The target is a nuclear transport factor 2 family protein from Kiloniella: MPKERQSQQNHSLVVTTRSAIDKAHTVFLRWVEAVSTRDIDTVLALYVEDAFLVPTLQNKICSTTQDRCLYFEMLFGNPDLNCRVDEWYARSNHNQKTVVLSGLYTFTFTVDKSRQTIPARFIFTFECINSKWLITGHHSSQFI

The starting design is a 63-residue minibinder: MKKRKFSEKSSRELRREFWRALDIAEERFGDDASEILLRYAVAFAKAEDDEDRERVLQALLQI

Backbone model:
Amino acid sequence: MPKERQSQQNHSLVVTTRSAIDKAHTVFLRWVEAVSTRDIDTVLALYVEDAFLVPTLQNKICSTTQDRCLYFEMLFGNPDLNCRVDEWYARSNHNQKTVVLSGLYTFTFTVDKSRQTIPARFIFTFECINSKWLITGHHSSQFI
Amino acid sequence: MKKRKFSEKSSRELRREFWRALDIAEERFGDDASEILLRYAVAFAKAEDDEDRERVLQALLQI
Repeated sequence: MPKERQSQQNHSLVVTTRSAIDKAHTVFLRWVEAVSTRDIDTVLALYVEDAFLVPTLQNKICSTTQDRCLYFEMLFGNPDLNCRVDEWYARSNHNQKTVVLSGLYTFTFTVDKSRQTIPARFIFTFECINSKWLITGHHSSQFI
Repeated sequence: MKKRKFSEKSSRELRREFWRALDIAEERFGDDASEILLRYAVAFAKAEDDEDRERVLQALLQI
């Protein structure tokens, strides 16, 4: 009885921690696919209205839905755009309300018949808002 | 041949169906299923063609 309760409590905490990370990771995978298929409505819906996007390929901090829309419209003008995730790491806060996901991805696309390969470092922050996990921050910087 | 190509419209519909099915499953099964549902999302992301993606979707619909 005591062993099972203590084990259940420890197991439940671990499961809850994995639940937040798993859910944010799922949102991240949806983001990757939306970018690689140029699905602007889906990608915009993954960000909360006041999220920050600090993009690799534009010299601007995108702080509104309109800012992000203009950025992704420019990015999605590349019909062979692809995003490949190279590695990732995730952590959640002790309250299981936020997740930070950081890693490396590589964008490939063609500009004026020249193939571009842009390896970048990323960090995403996610929050659970009204039972939905959304991107609250996204920084991307070119890998040196 | 065993493989067939989906049209761009059929491929987009397949992807939309998958993510909708995943959203429904998350609401249905709750937090305890988060790891299993992530495995389906990973398999879908790693699939090499739309026939394999469709198999992942059909498997998801059976849970």

The binder's two helices lie against a helical stretch of the target, roughly S19 to T37, that mixes charged and polar side chains with the hydrophobic L29. All structures and outcomes here are computed, not measured. Every swap is in the binder, and target residues are marked as such. Each trial is compared with the reference, the best design so far.

## Trial 1

Problem. D23 forms a salt bridge with target R30. E35 forms one with target R18, and its backbone hydrogen-bonds to target D22. E26 and D32 graze target T26 and V15, respectively. Is the predicted effect of D23->P, E26->I, D32->E and E35->N enhancing, neutral or detrimental?

Solution. Strongly detrimental. No reliable pose emerges. Removing the salt bridges and putting proline in a helix are plausible causes.

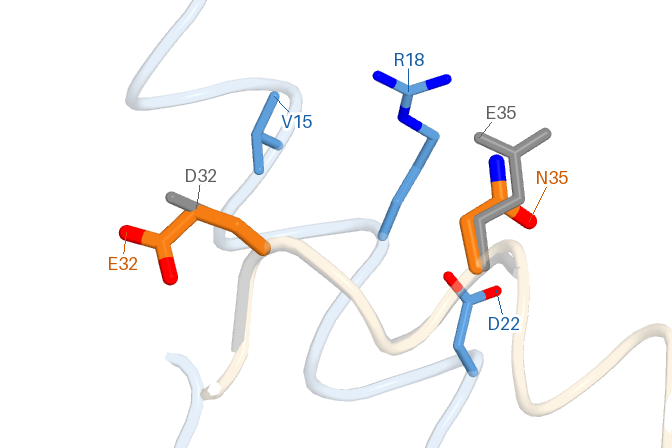
E35->N and D32->E overlaid on the reference pose near target V15, R18 and D22, with old side chains gray, new ones orange and target residues blue. These views use one predicted model apiece and draw its polar contacts as dashes; the description keeps to bonds found in a majority of the models.

## Trial 2

Problem. L38 rests against target D22, H25 and T26, and F44 brushes target E33. Do E26->S, E35->R, L38->H and F44->R tend to improve or spoil predicted binding?

Solution. They spoil it badly, leaving the binder's placement uncertain. Arginine at 35 may repel target R18, the glutamate's former partner, but no swap is tested alone.

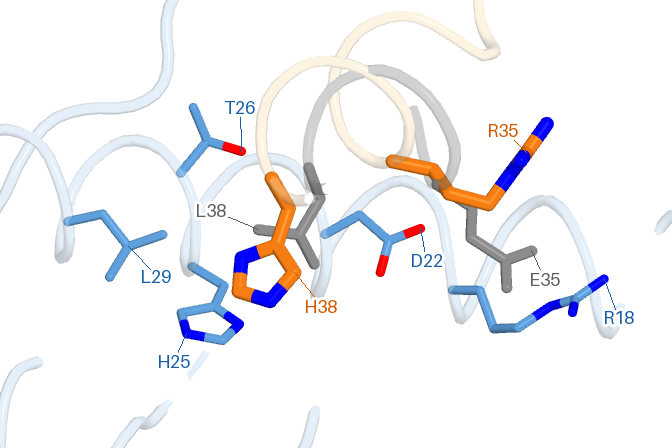
L38->H and E35->R overlaid on the reference pose near target R18, D22, H25 and T26.

## Trial 3

Problem. E8, in a loop, has no lasting contact, while L38 lies on target D22, H25 and T26. Do E8->A and L38->K improve predicted affinity?

Solution. No, it drops sharply. K38 gains a salt bridge with target D22 but leaves target T26, and W19 loses its hydrogen bond to target E33. A long, charged side chain probably fits this spot poorly.

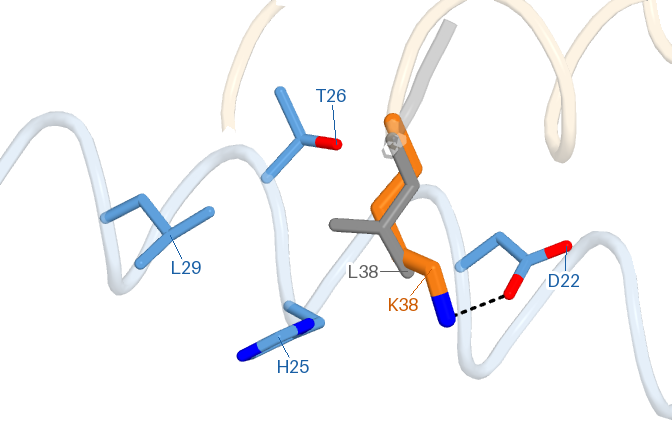
L38->K beside target D22, H25, T26 and L29.

## Trial 4

Problem. S34 sits against target S19, D22 and K23, hydrogen-bonding to D22. V42 skims target L29. How would you classify the predicted effect of S34->A and V42->T?

Solution. Enhancing, and this becomes the reference. A34 still packs against target S19 and K23, and T42 skims the same leucine. Positions 34 and 35 both lose their hydrogen bonds to target D22, so the contacts do not explain the gain. Alanine may help by stabilizing the helix.

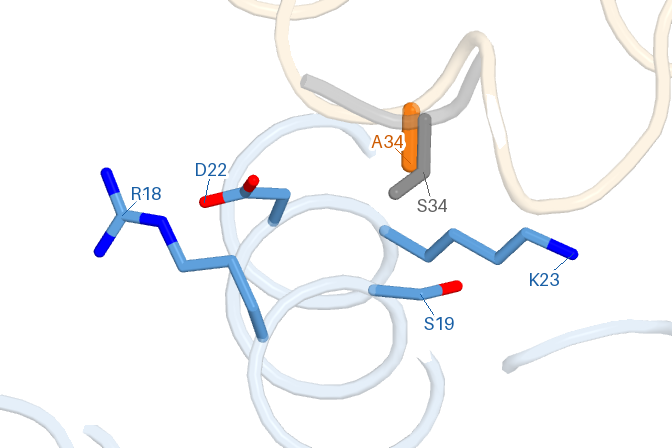
S34->A beside target S19, D22 and K23.

## Trial 5

Problem. R15 lies against target E33 and T37, with a salt bridge to E33. W19 covers target L29, R30 and E33. Are R15->Y and W19->Y expected to help or harm binding?

Solution. They harm it greatly, and no dependable pose is found. Tyrosine probably replaces neither arginine's charge nor tryptophan's broad ring.

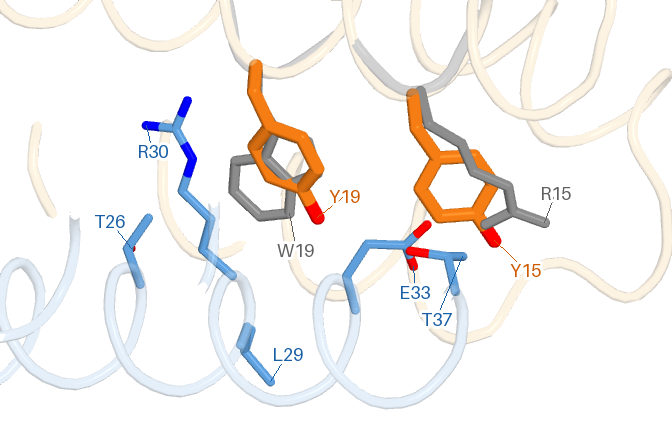
W19->Y and R15->Y overlaid on the reference pose near target L29, R30, E33 and T37.

## Trial 6

Problem. L38 still lies on target D22, H25 and T26, and K46 has no stable partner. Does modelled affinity rise with L38->N and K46->E?

Solution. Yes, and both swaps are kept. N38 hydrogen-bonds to target H25, T26 and the backbone of D22, although R15 slips off target T37. E46 remains unengaged, so the likelier contributor is the compact, neutral amide, which can both donate and accept hydrogen bonds on this polar patch.

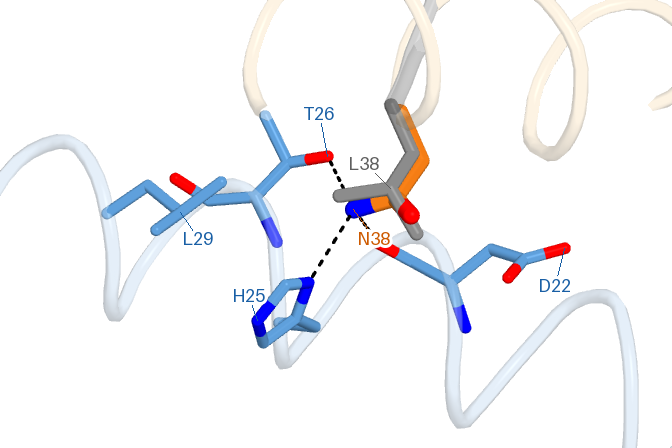
L38->N beside target D22, H25 and T26.

## Trial 7

Problem. E26 grazes target T26, and A45 only just reaches target L29. Are E26->D and A45->V predicted to be enhancing, neutral or detrimental?

Solution. Enhancing, so both carry forward. D26 forms a salt bridge with target K23, V45 packs against target L29, and R15 returns to target T37. Either the new charge pair or the fuller hydrophobic contact could account for the gain.

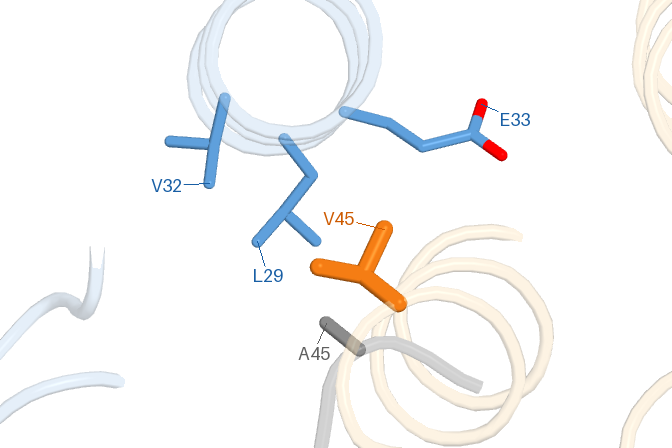
A45->V beside target L29, V32 and E33.

## Trial 8

Problem. In helix 2, E35 now only brushes target D22, and L37 brushes target T26. Do E35->P and L37->Y tend to improve or spoil computed binding?

Solution. They spoil it. P35 packs against target D22 and D31 gains a backbone hydrogen bond to target S19, while Y37 finds no lasting contact. These changes hardly explain the decline, though proline or the larger ring may strain the binder's fold.

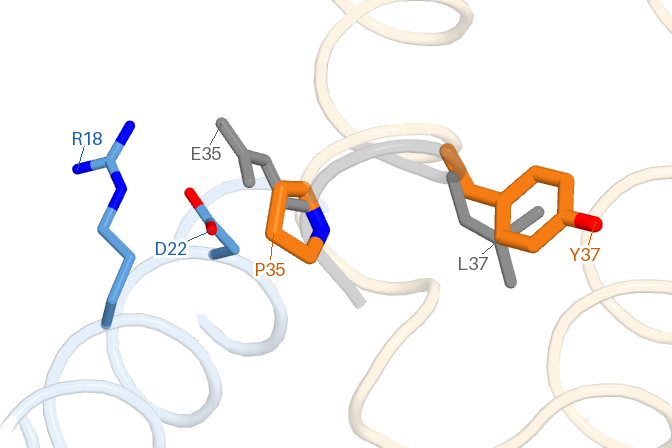
E35->P and L37->Y with target R18 and D22.

## Trial 9

Problem. R12 and R20 have no regular contacts. L22 grazes target T26, and A41 grazes target T26 and L29. Do R12->P, R20->A, L22->V and A41->S raise predicted affinity?

Solution. Yes, and all four enter the reference. Their own contacts barely change, but loop residue K9 now packs against target S36 and hydrogen-bonds to the backbones of target S36 and L81. Meanwhile R15 loses its salt bridge, and W19 its packing, with target E33. Proline at the start of helix 1 may orient the loop, though no variant isolates it.

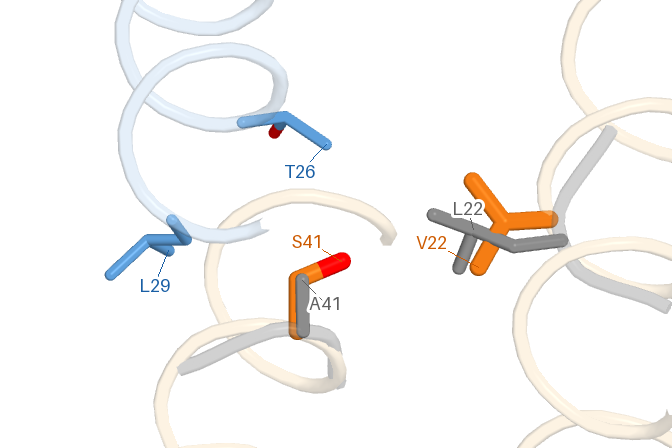
A41->S and L22->V beside target T26 and L29.

## Trial 10

Problem. S10 hydrogen-bonds to target E33, and N38 to target D22, H25 and T26. How would you classify the modelled effect of S10->D and N38->D?

Solution. Detrimental. D10 loses its partner, and K9 lets go of target S36 and L81. D38 retains the hydrogen bond to target H25 alone and puts negative charge near target D22. Repulsion from the target's acids probably outweighs the contacts that R15 and W19 recover.

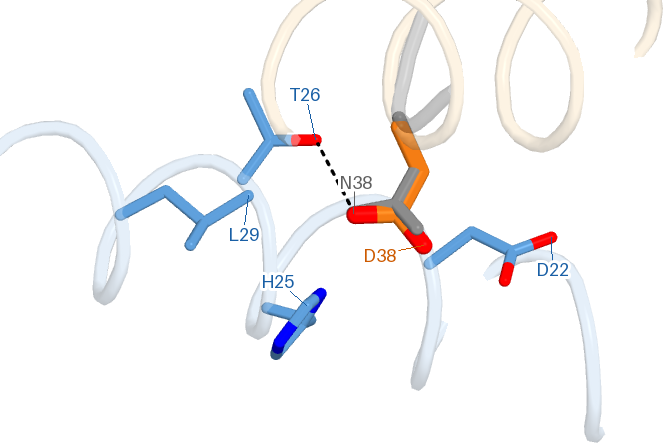
N38->D beside target D22, H25 and T26.

## Trial 11

Problem. K9 touches target S36, T37 and L81, and D23 pairs with target R30. Are K9->M and D23->S expected to strengthen or weaken binding?

Solution. They weaken it. Neither new residue holds a contact, and S10 and F44 leave target E33, although R15 regains its salt bridge there. Methionine lacks lysine's hydrogen-bonding amine and serine lacks aspartate's charge, so both may contribute.

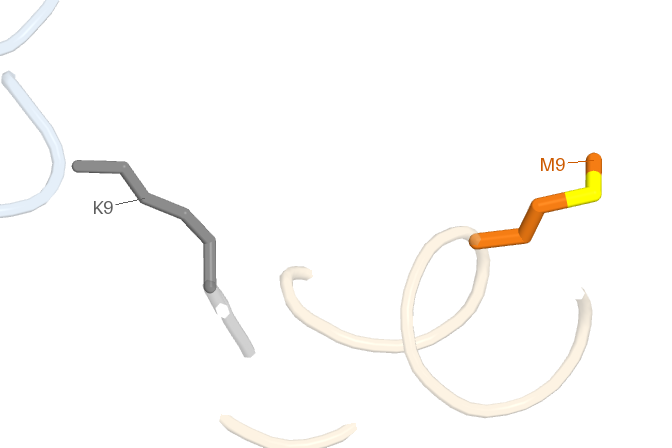
K9->M with the old binder overlaid on the new pose and no target residue close enough to draw.

## Trial 12

Problem. A34 sits against target S19 and K23, and V45 against target L29 and E33. Do A34->V and V45->A improve computed affinity?

Solution. No, it falls steeply and the binder shifts. V34 adds contact with target D22, while A45 scarcely reaches target L29. F6 meets target R84, but D31 leaves target S19 and F44 leaves target E33. Crowding at 34 and a gap at 45 are both plausible.

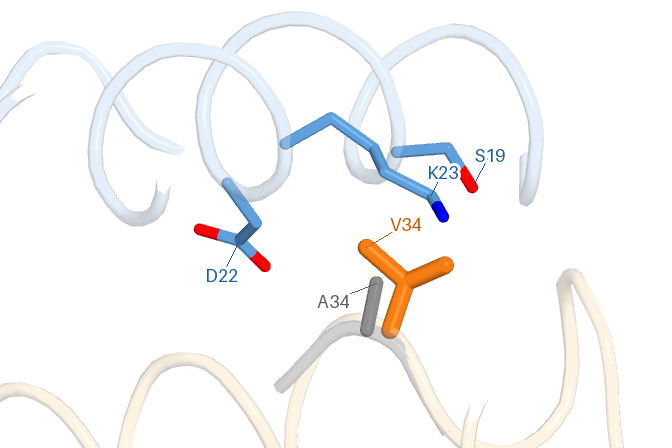
A34->V beside target S19, D22 and K23.

## Trial 13

Problem. D31 and A34 both touch target S19 and K23, with D31 making a salt bridge to the lysine. Is the predicted effect of D31->E and A34->F enhancing, neutral or detrimental?

Solution. Strongly detrimental. The binder moves, with F34 lying on target D22, K23 and T26. Neither E31 nor D26 now forms a salt bridge with target K23, and V45 leaves target E33. Together with trial 12, this suggests that position 34 has little spare room.

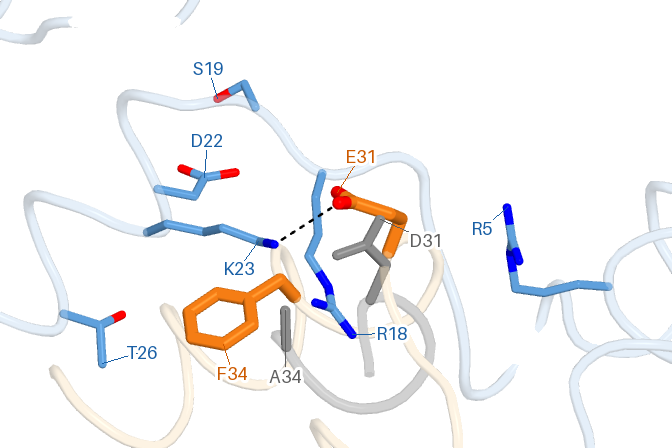
A34->F and D31->E near target S19, D22, K23 and T26.

## Trial 14

Problem. F6 brushes target R115, and T42 brushes target H25 and L29. Do F6->Y and T42->A tend to improve or spoil predicted binding?

Solution. They seem to do neither, so the reference stays. Y6 has no lasting contact, and A42 still skims target L29. Both positions appear peripheral.

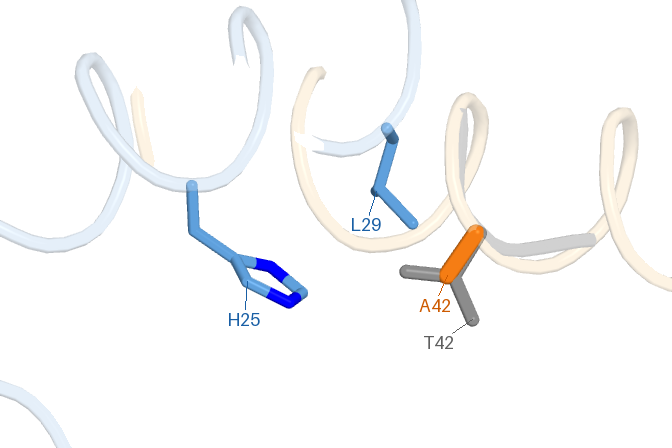
T42->A beside target H25 and L29.

## Trial 15

Problem. W19 rests on target R30 and hydrogen-bonds to target E33. G30 grazes target K23, D31 pairs with that lysine, and N38 bonds to target D22, H25 and T26. Does modelled affinity rise with W19->V, G30->N, D31->N and N38->D?

Solution. No, it drops sharply, with no trustworthy pose. Losing the tryptophan ring, removing a salt bridge and placing an acid near target D22 could each contribute.

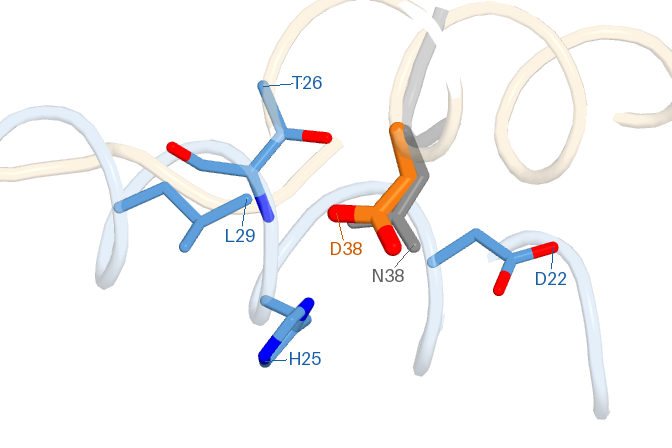
N38->D overlaid on the reference pose near target D22, H25 and T26.

## Trial 16

Problem. K9 holds target S36, T37 and L81, E35 grazes target D22, N38 bonds to target D22, H25 and T26, and D49 has no regular contact. How would you classify the predicted effect of K9->A, E35->R, N38->R and D49->S?

Solution. Detrimental. Both arginines form salt bridges with target D22, but both also approach the positive target R18. A9 and S49 are unengaged, and S10 and V45 leave target E33. Repulsion and lost hydrogen bonds probably outweigh the new bridges and added packing by W19 and S41.

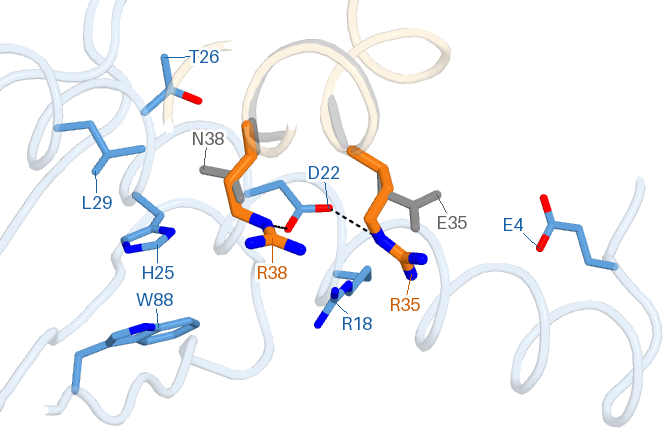
N38->R and E35->R near target R18, D22, H25 and T26.

## Trial 17

Problem. S10 hydrogen-bonds to target E33, and E35 lightly touches target D22. Are S10->D and E35->P expected to help or harm binding?

Solution. They harm it. P35 still only grazes target D22, and W19 packs more widely. As in trial 10, however, D10 has no partner and K9 releases target S36 and L81. The repetition suggests that an acid near target E33 dislodges the loop.

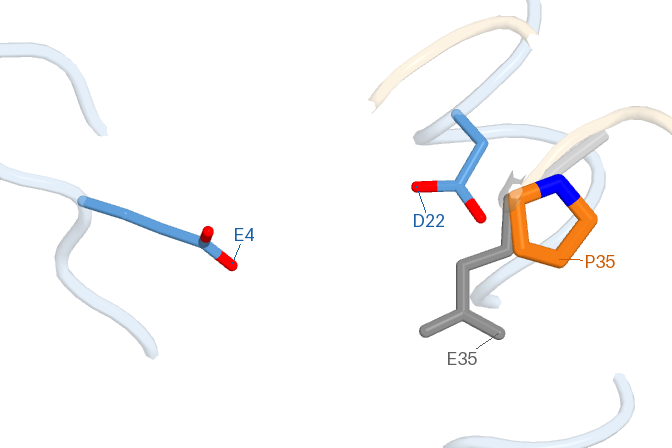
E35->P with target E4 and D22.

## What the predictions favor

The best design comes from trial 9 and is predicted to bind far better than the start, with a confidently modelled interface. It carries R12->P, R20->A, L22->V, E26->D, S34->A, L38->N, A41->S, V42->T, A45->V and K46->E.

Its sequence is: MKKRKFSEKSSPELRREFWAAVDIADERFGDDAAEILNRYSTAFVEAEDDEDRERVLQALLQI

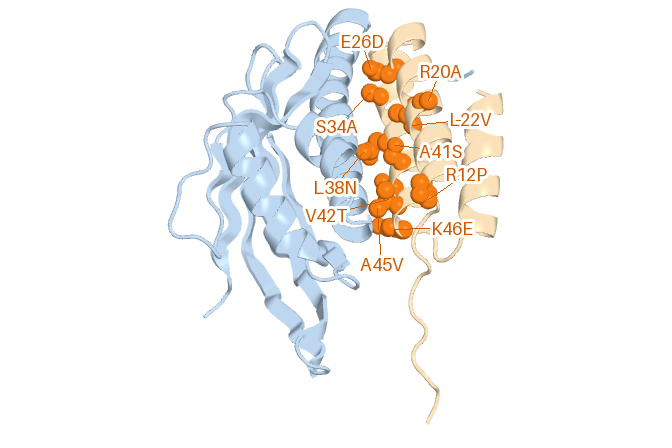
The whole final complex, with the target pale blue, the binder pale orange and side chains that differ from the start as orange spheres.

Because every trial combines swaps, preferences at single positions are inferences. In the binder's N-terminal loop, the predictions favor hydrogen-bond donors: K9 for the backbones of target S36 and L81, and S10 for target E33. In helix 1, they favor R15 against target E33 and T37, and the large ring of W19 against target R30 and E33. Aspartates suit the target's basic residues, with D23 facing target R30 and both D26 and D31 facing target K23.

In helix 2, the models prefer a small residue at 34 against target S19 and K23, and a neutral amide at 38 for target D22, H25 and T26. Hydrophobic F44 and V45 cover target E33, with the valine also packing against target L29.

The predictions disfavor bulk at 34, either charge at 38, an acid at 10, proline at 23 or 35, and the loss of K9 or W19. An extra salt bridge to target D22 does not appear to make up for the contacts it displaces.